# A nanobody against a PilZ domain-containing protein

The target, a PilZ domain-containing protein from Acidobacteriota: MSERKIRAYVDIPTHLGPDVTMNQTITNISLSGCLVITGTQLNVGSTLSLSIPVSGGKLLRLKGRVVREHRQDGYGIGFEEMPDKDRRELALLIAETDERELT

The starting nanobody: QVQLVESGGGLVQPGGSLRLSCVASGFTLRFYIVNWFRQAPGKEREFVAGVSSRYDIDYYADSVKGRFTVSRDDAKNTVYLQMNSLKPEDTGVYYCKRSSDDGSEELWGQGTQVTVSS

Predicted structure:
């Protein structure tokens, strides 16, 4: 079974201090969400931002919300609304993963 | 039973056009992402174009932008790939693939051959 694995920077806004930024593996990425693997405790219902490297040294920036815990150090993320341009870029990223599954 | 069947491939001269169809049986296609891929002999399969009805988007590989268009006919449970201004490098077997938003429920068609040659 294939998994869509990518590296991303995960930014968690804090209430009282600077955002926490983590360089984490993102798995099971889809148009609606992903799984973040991290040793950092995340709270269900909290928001975060993902910055995903794409072609040309650019970053695709997505906003998400922690919707559930998965095991001790995995968290399901639901993506919030995004502009059509960003949704298309995400769709292209996912489709590039599907290319590799067949070779 | 559940399947996707591509059709509409053939032999065409450079600059010509073809329209491929991806017909679904046993499920309602509009609830899925549909992506088109192609594979030339000896090469890796590559993404061509796709559509998501949920987010009302269509998207294209750079190599086909402006030449190819994806469309849907929900009444016929079919997704189309309109291919214009065809080039020899467009030659290959074209596949449609469905998936759900989370990347599950993947299903591939059997493929249809497109040959662009003088």
């Amino acid at each position: 079974m294939s998994e869509r694995k990518i590296r991303a920077y995960v930014d968690i806004p804090t209430h009282l201090g600077p955002d926490v930024t983590m360089n984490q593996t993102i798995t099971n990425i889809s148009l609606s969400g992903c799984l973040v693997i991290t040793g950092t405790q995340l709270n269900v219902g909290s928001t975060l931002s993902l910055s995903i490297p794409v072609s040309g040294g650019k970053l695709l920036r997505l906003k998400g919300r922690v919707v559930r815990e998965h095991r001790q150090d995995g968290y399901g993320i639901g993506f919030e609304e995004m502009p059509d341009k960003d949704r298309r870029e995400l769709a292209l990223l996912i489709a590039e993963t599907d290319e590799r599954e067949l070779t | 039973q559940v399947q996707l069947v591509e059709s509409g491939g053939g032999l065409v001269q450079p600059g010509g056009s073809l329209r491929l169809s991806c017909v679904a049986s046993g499920f309602t296609l509009r609830f899925y992402i549909v992506n088109w891929f192609r594979q030339a002999p000896g090469k890796e399969r590559e993404f061509v174009a796709g559509v998501s009805s949920r987010y009302d988007i269509d998207y294209y590989a750079d190599s086909v932008k402006g030449r190819f268009t994806v469309s849907r006919d929900d009444a016929k449970n079919t997704v189309y790939l309109q291919m214009n201004s065809l080039k020899p490098e467009d030659t290959g077997v074209y596949y449609c693939k469905r998936s759900s938003d989370d990347g599950s429920e993947e299903l591939w068609g059997q493929g249809t051959q497109v040959t662009v040659s003088s």

The site combines a helical stretch of the target, from D84 to D98, with loop residues R4, I29 to S32 and E99 to E101. Numbering is sequential along each chain and follows no antibody scheme.

All structures and binding outcomes here are computed predictions, and none comes from an experiment. Each round mutates the parent sequence, meaning the best design so far.

## The S30 loop and the helical face

If I introduce R54M and D101G into the binder, does predicted binding go down? Yes, it drops sharply. In the parent sequence, R54 in CDR2 has no lasting contact, and D101 in CDR3 only brushes target S30, L31 and S32. The variant has no reliable pose, and these faint contacts do not explain the loss.

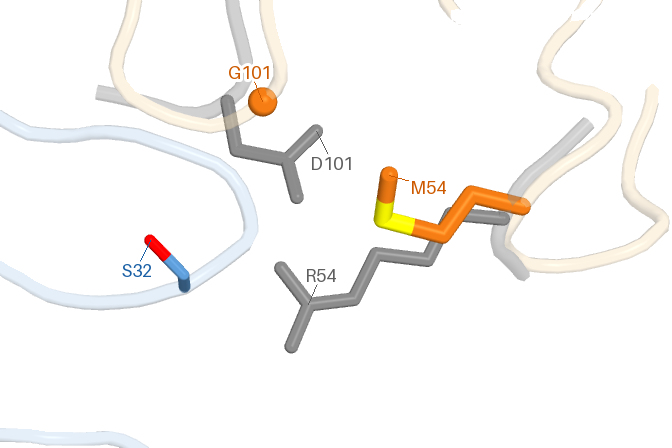
Binder mutations D101G and R54M with target S32; in the close-ups, old side chains are gray, new ones orange and target residues blue. In every panel, a dashed line is a polar contact in that particular model; the text counts only contacts that most of the models share.

If the N35L, D58F variant were made, would it lose grip on the target? Yes, its predicted grip would loosen greatly. Binder N35 in CDR1 grazes target A95, while D58 in CDR2 has a backbone hydrogen bond with target R88. Both polar side chains become hydrophobic, and the model cannot place the variant with confidence. Either mutation could be responsible.

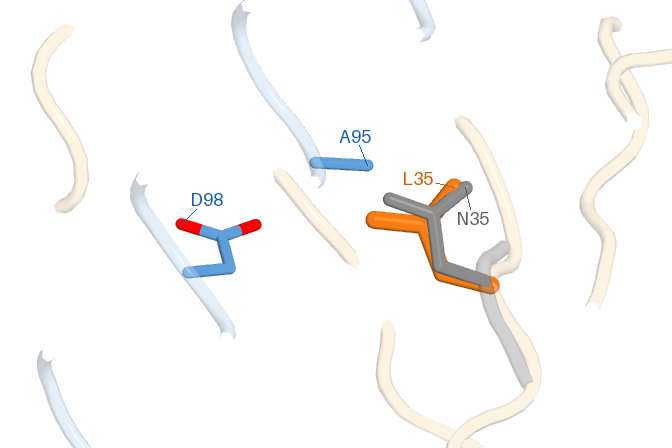
N35L, laid onto the parent's pose, with target A95 and D98.

Could G103R cost the binder some of its grip? No, the predicted grip tightens, and this variant becomes the parent sequence. The CDR3 glycine hardly reaches target R4 and S30. Arginine rests against both and against I94, hydrogen-bonds to T97 and the backbone of I29, and forms a salt bridge with D98. Binder E106 also gains a salt bridge with target R4. A long side chain with a charged, hydrogen-donating tip seems to suit this gap, enough to outweigh the nearby positive charge of R4.

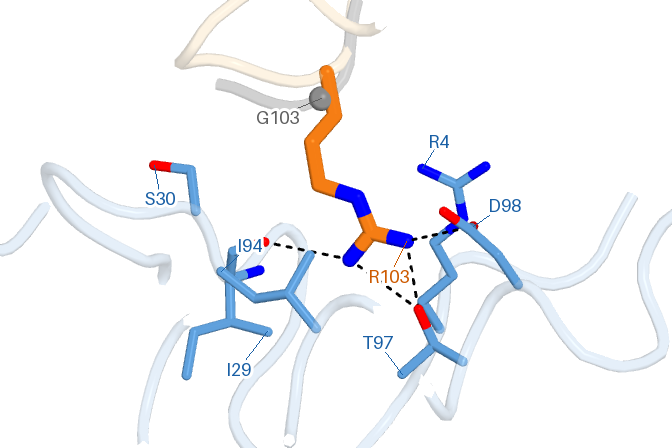
G103R with target R4, I29, S30, I94, T97 and D98.

## The CDR2 and CDR3 contacts

Is the Y55T, D101G variant a weaker or stronger partner for the target? Much weaker, the prediction suggests, with no dependable pose. Binder Y55 in CDR2 lies against target L31 and R87, and threonine is probably too short to replace its ring. However, D101G, which removes a side chain lightly touching target S30 and L31, also features in the first round's loss and may contribute.

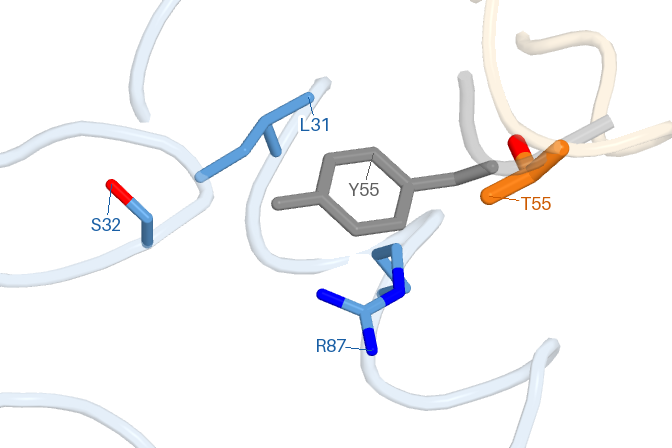
Y55T, laid onto the parent's pose, with target L31, S32 and R87.

Is the Y59F, R103D variant predicted to bind more strongly than the parent sequence? No, far more weakly, and its placement is uncertain. Binder Y59 in CDR2 covers target R88 and A91, and phenylalanine keeps the ring while dropping the hydroxyl. R103D is more drastic, replacing the partner of target D98 with a short side chain that would repel it. That is the likelier cause, although the pair does not isolate it.

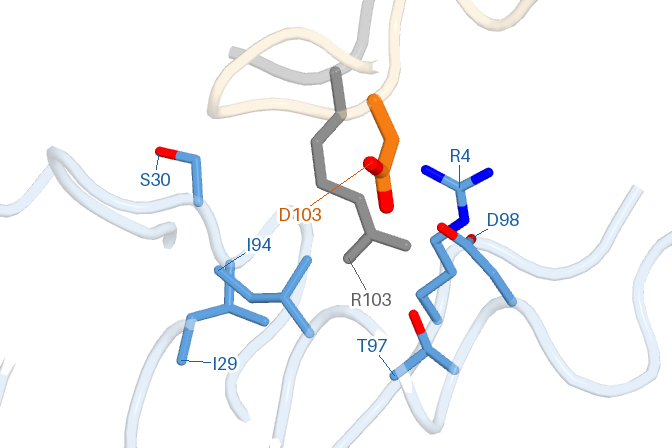
R103D, laid onto the parent's pose, with target residues including R4, I94, T97 and D98.

If I introduce D58G and E106F, does predicted binding fall? Yes, steeply, and no convincing pose emerges. Binder D58 has its backbone hydrogen bond with target R88, which glycine might disturb by loosening the loop. E106 in CDR3 sits near acidic target D98 and E101 but pairs with R4, a salt bridge that phenylalanine cannot make. The two effects cannot be separated.

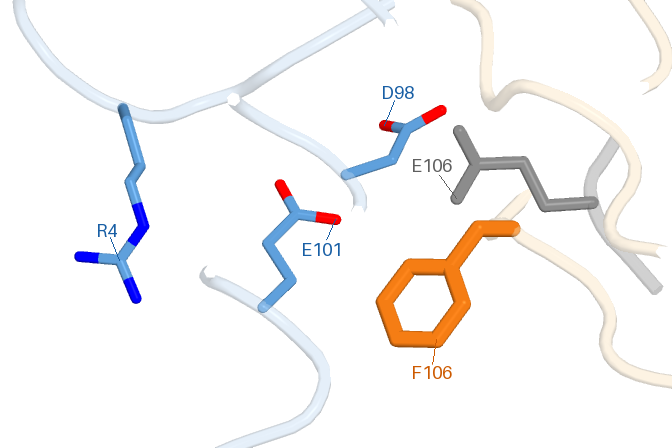
E106F with target R4, D98 and E101.

Would an I57D, R103E variant lose its hold on the target? Yes, the modelled hold would be far looser, with no settled pose. Binder I57 in CDR2 nestles against target D84, R87 and R88, so aspartate trades a hydrophobic contact for a charge near D84. Glutamate at binder 103 is longer than aspartate but still carries the same charge as target D98. Both mutations plausibly hurt.

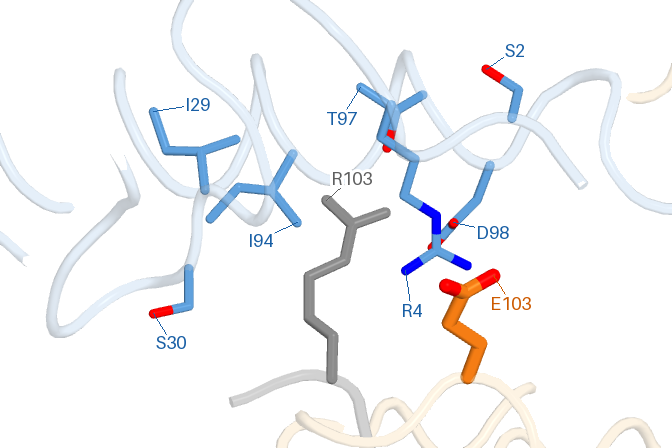
R103E, laid onto the parent's pose, with target residues including R4, I94, T97 and D98.

## Around target L31, R87 and R88

Could D101E cost the binder any grip? No, the predicted grip stays about as before, and the parent sequence is unchanged. Glutamate keeps the charge and adds one methylene, yet it only skims target S30 and L31, just as aspartate does.

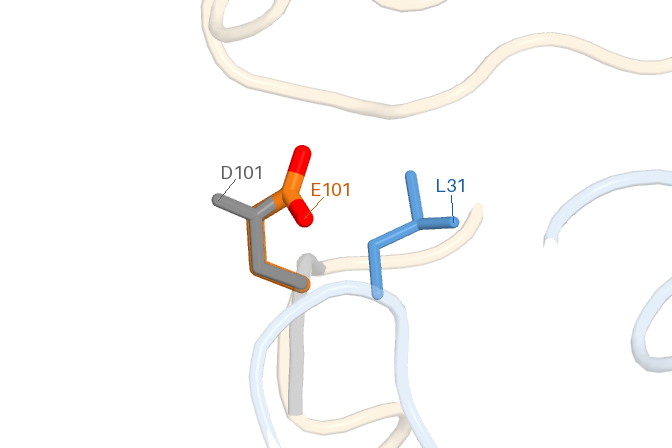
D101E with target L31.

Is the S52L, D101E variant a weaker or stronger partner? Stronger, by the prediction, and it becomes the parent sequence. Binder S52 in CDR2 scarcely reaches target L31, whereas leucine fits against L31, R87 and A91. Binder E101 now presses on L31 and shares a backbone-to-backbone hydrogen bond with it, while Y55 loses its L31 contact. Since D101E alone makes little difference, leucine probably drives the gain by filling a hydrophobic space, though the two may cooperate.

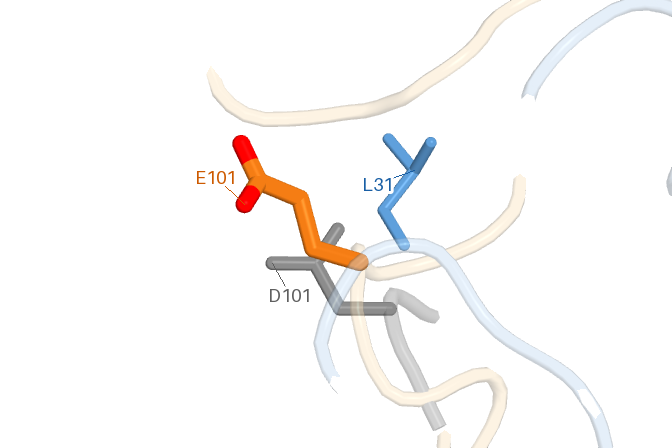
D101E with target L31.

Is the D58T, Y59D variant expected to be a stronger binder than the parent sequence? No, a much weaker one, with no trustworthy pose. Binder D58 has its bond to target R88, and Y59 spreads over R88, A91 and L92. Aspartate seems a poor substitute for a ring on this largely nonpolar surface, but D58T may share the blame.

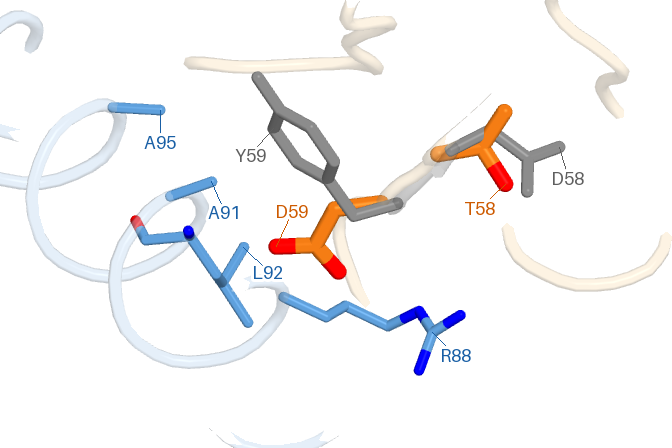
Y59D and D58T, laid onto the parent's pose, with target R88, A91, L92 and A95.

If I introduce R30V and Y55W, does predicted binding go down? No, it goes up, and both mutations join the parent sequence. Binder position 30 in CDR1 has no persistent contact before or after. At 55, tyrosine leans only on target R87, while tryptophan spans R87 and L31. Framework residue W108 of the binder also gains contact with target D98. The larger ring is the natural explanation, although an indirect effect of R30V remains possible.

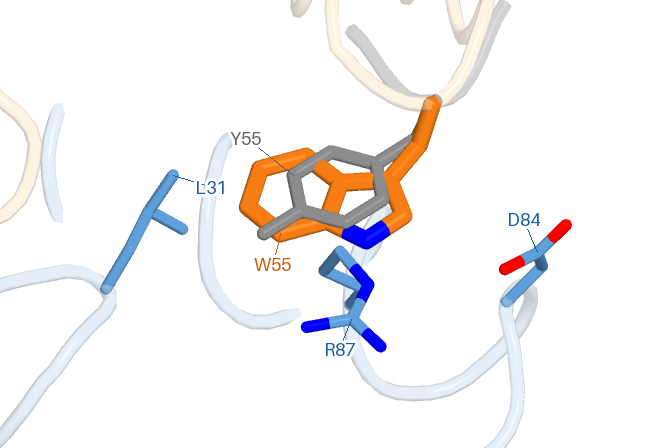
Y55W with target L31, D84 and R87.

If the L52H variant were made, would it lose grip? Yes, its computed grip would loosen greatly. Histidine keeps leucine's contact with target L31 but loses R87 and A91. Elsewhere, binder I33, F37 and I57 lose contact with target L31, A95 and D84, respectively. New interactions, including a salt bridge from binder D58 to target R88, do not compensate. A flat, polar ring apparently fits this space poorly and shifts the surrounding interface.

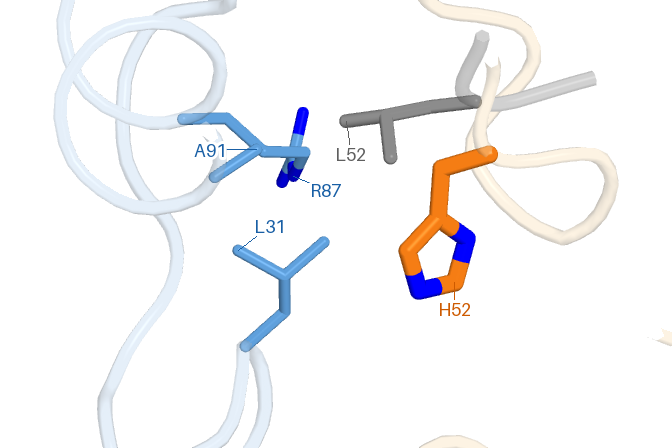
L52H with target L31, R87 and A91.

Could L52S and E101D together cost the binder some grip? Yes, the predicted grip loosens. Both mutations restore starting residues. Serine gives up target R87 and A91 and only grazes L31. Aspartate keeps a backbone hydrogen bond with target S30 but loses the bond and packing with L31. Binder R45 also loses its hydrogen bond to the backbone of target D98. This supports the value of the L52 and E101 pair without separating them.

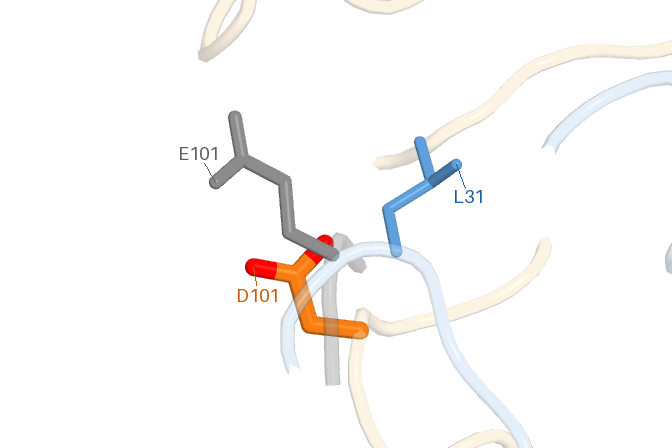
E101D with target L31.

## The charged patch at target R4 and D98

Is the I57M, E106K variant a weaker or stronger partner? Far weaker, as modelled. Methionine keeps isoleucine's contacts with target D84, R87 and R88. Lysine at binder 106 exchanges the salt bridge to target R4 for one to target E101, which binder K97 now also engages, and binder R103 loses contact with R4. This rearrangement points to the charge reversal, though methionine could fit less well despite touching the same residues.

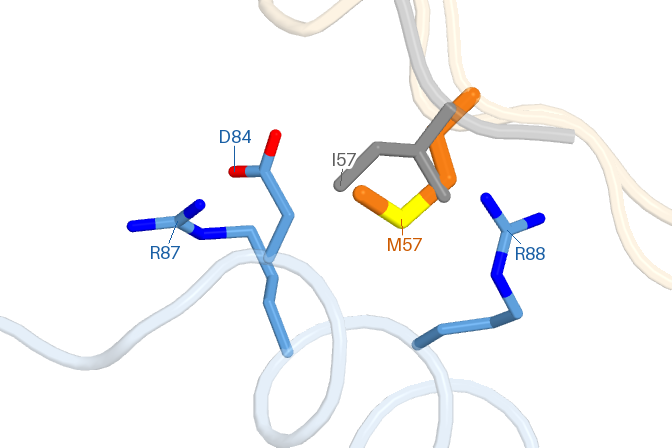
I57M with target D84, R87 and R88.

Is the K97Y, E101N variant a stronger predicted binder than the parent sequence? No, it is much weaker, and its pose is unresolved. Binder K97 in CDR3 forms a salt bridge with target D98, which tyrosine cannot maintain. Binder E101 lies against target L31 and has backbone hydrogen bonds with S30 and L31, which the shorter asparagine might disturb. Either loss could matter.

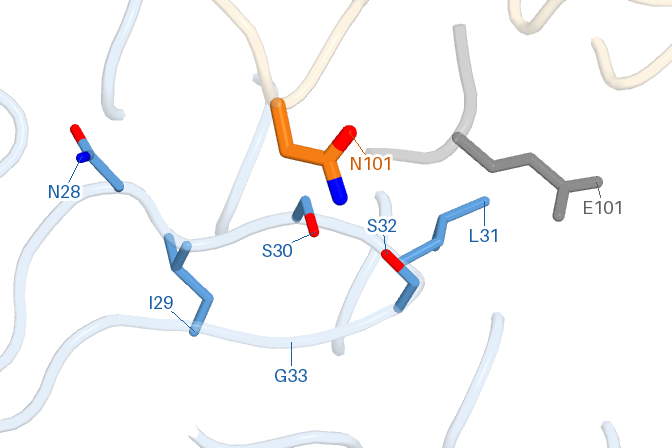
E101N, laid onto the parent's pose, with target N28 through G33.

If I introduce R103N, does predicted binding go down? Yes, it drops. Asparagine only brushes target I29 and S30, giving up arginine's packing, hydrogen bonds and salt bridge with D98. Binder K97 and W108 also stop packing against target D98, and F37 leaves A95. Polarity alone seems insufficient here without arginine's reach and charge.

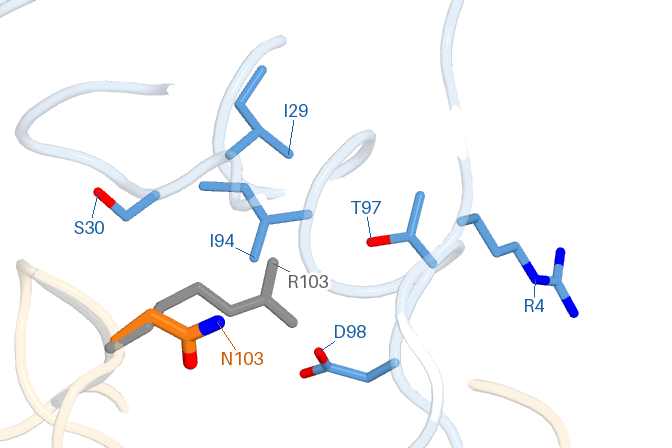
R103N with target R4, I29, S30, I94, T97 and D98.

## What the target wants from a binder

The best design carries R30V, S52L, Y55W, D101E and G103R: QVQLVESGGGLVQPGGSLRLSCVASGFTLVFYIVNWFRQAPGKEREFVAGVLSRWDIDYYADSVKGRFTVSRDDAKNTVYLQMNSLKPEDTGVYYCKRSSEDRSEELWGQGTQVTVSS

It is predicted to bind far better than the starting nanobody, with moderate confidence in the modelled interface.

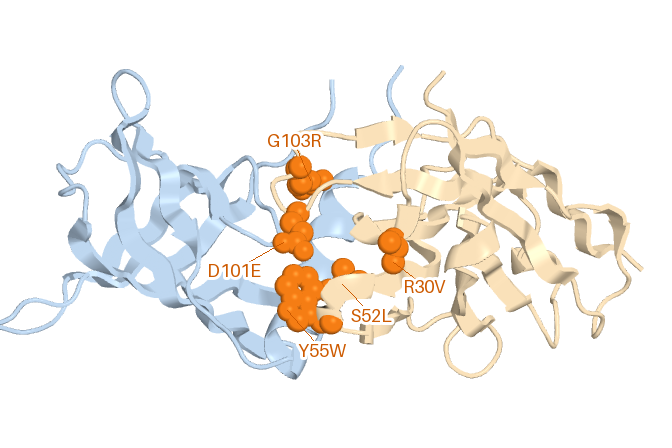
The final complex, with the target pale blue, the binder pale orange and side chains that differ from the start as orange spheres.

The predictions favor a long, positive side chain at binder 103, where arginine links the target's I29 and S30 loop to I94, T97 and D98. They also favor leucine at binder 52, against target L31, R87 and A91. Single mutations support both choices.

Other preferences rest on paired mutations. They point to a large aromatic at binder 55, glutamate at 101 alongside L52, and retention of I57, D58 and Y59 along the helix. They also favor binder K97 facing target D98 and binder E106 facing target R4. Binder I33, F37, R45, F47 and W108 add contacts but are untested.

The predictions argue against short or acidic residues at binder 103, serine or histidine at 52, and, less certainly, replacing the helix-facing hydrophobic residues with acids or removing the charges that pair with target R4 and D98.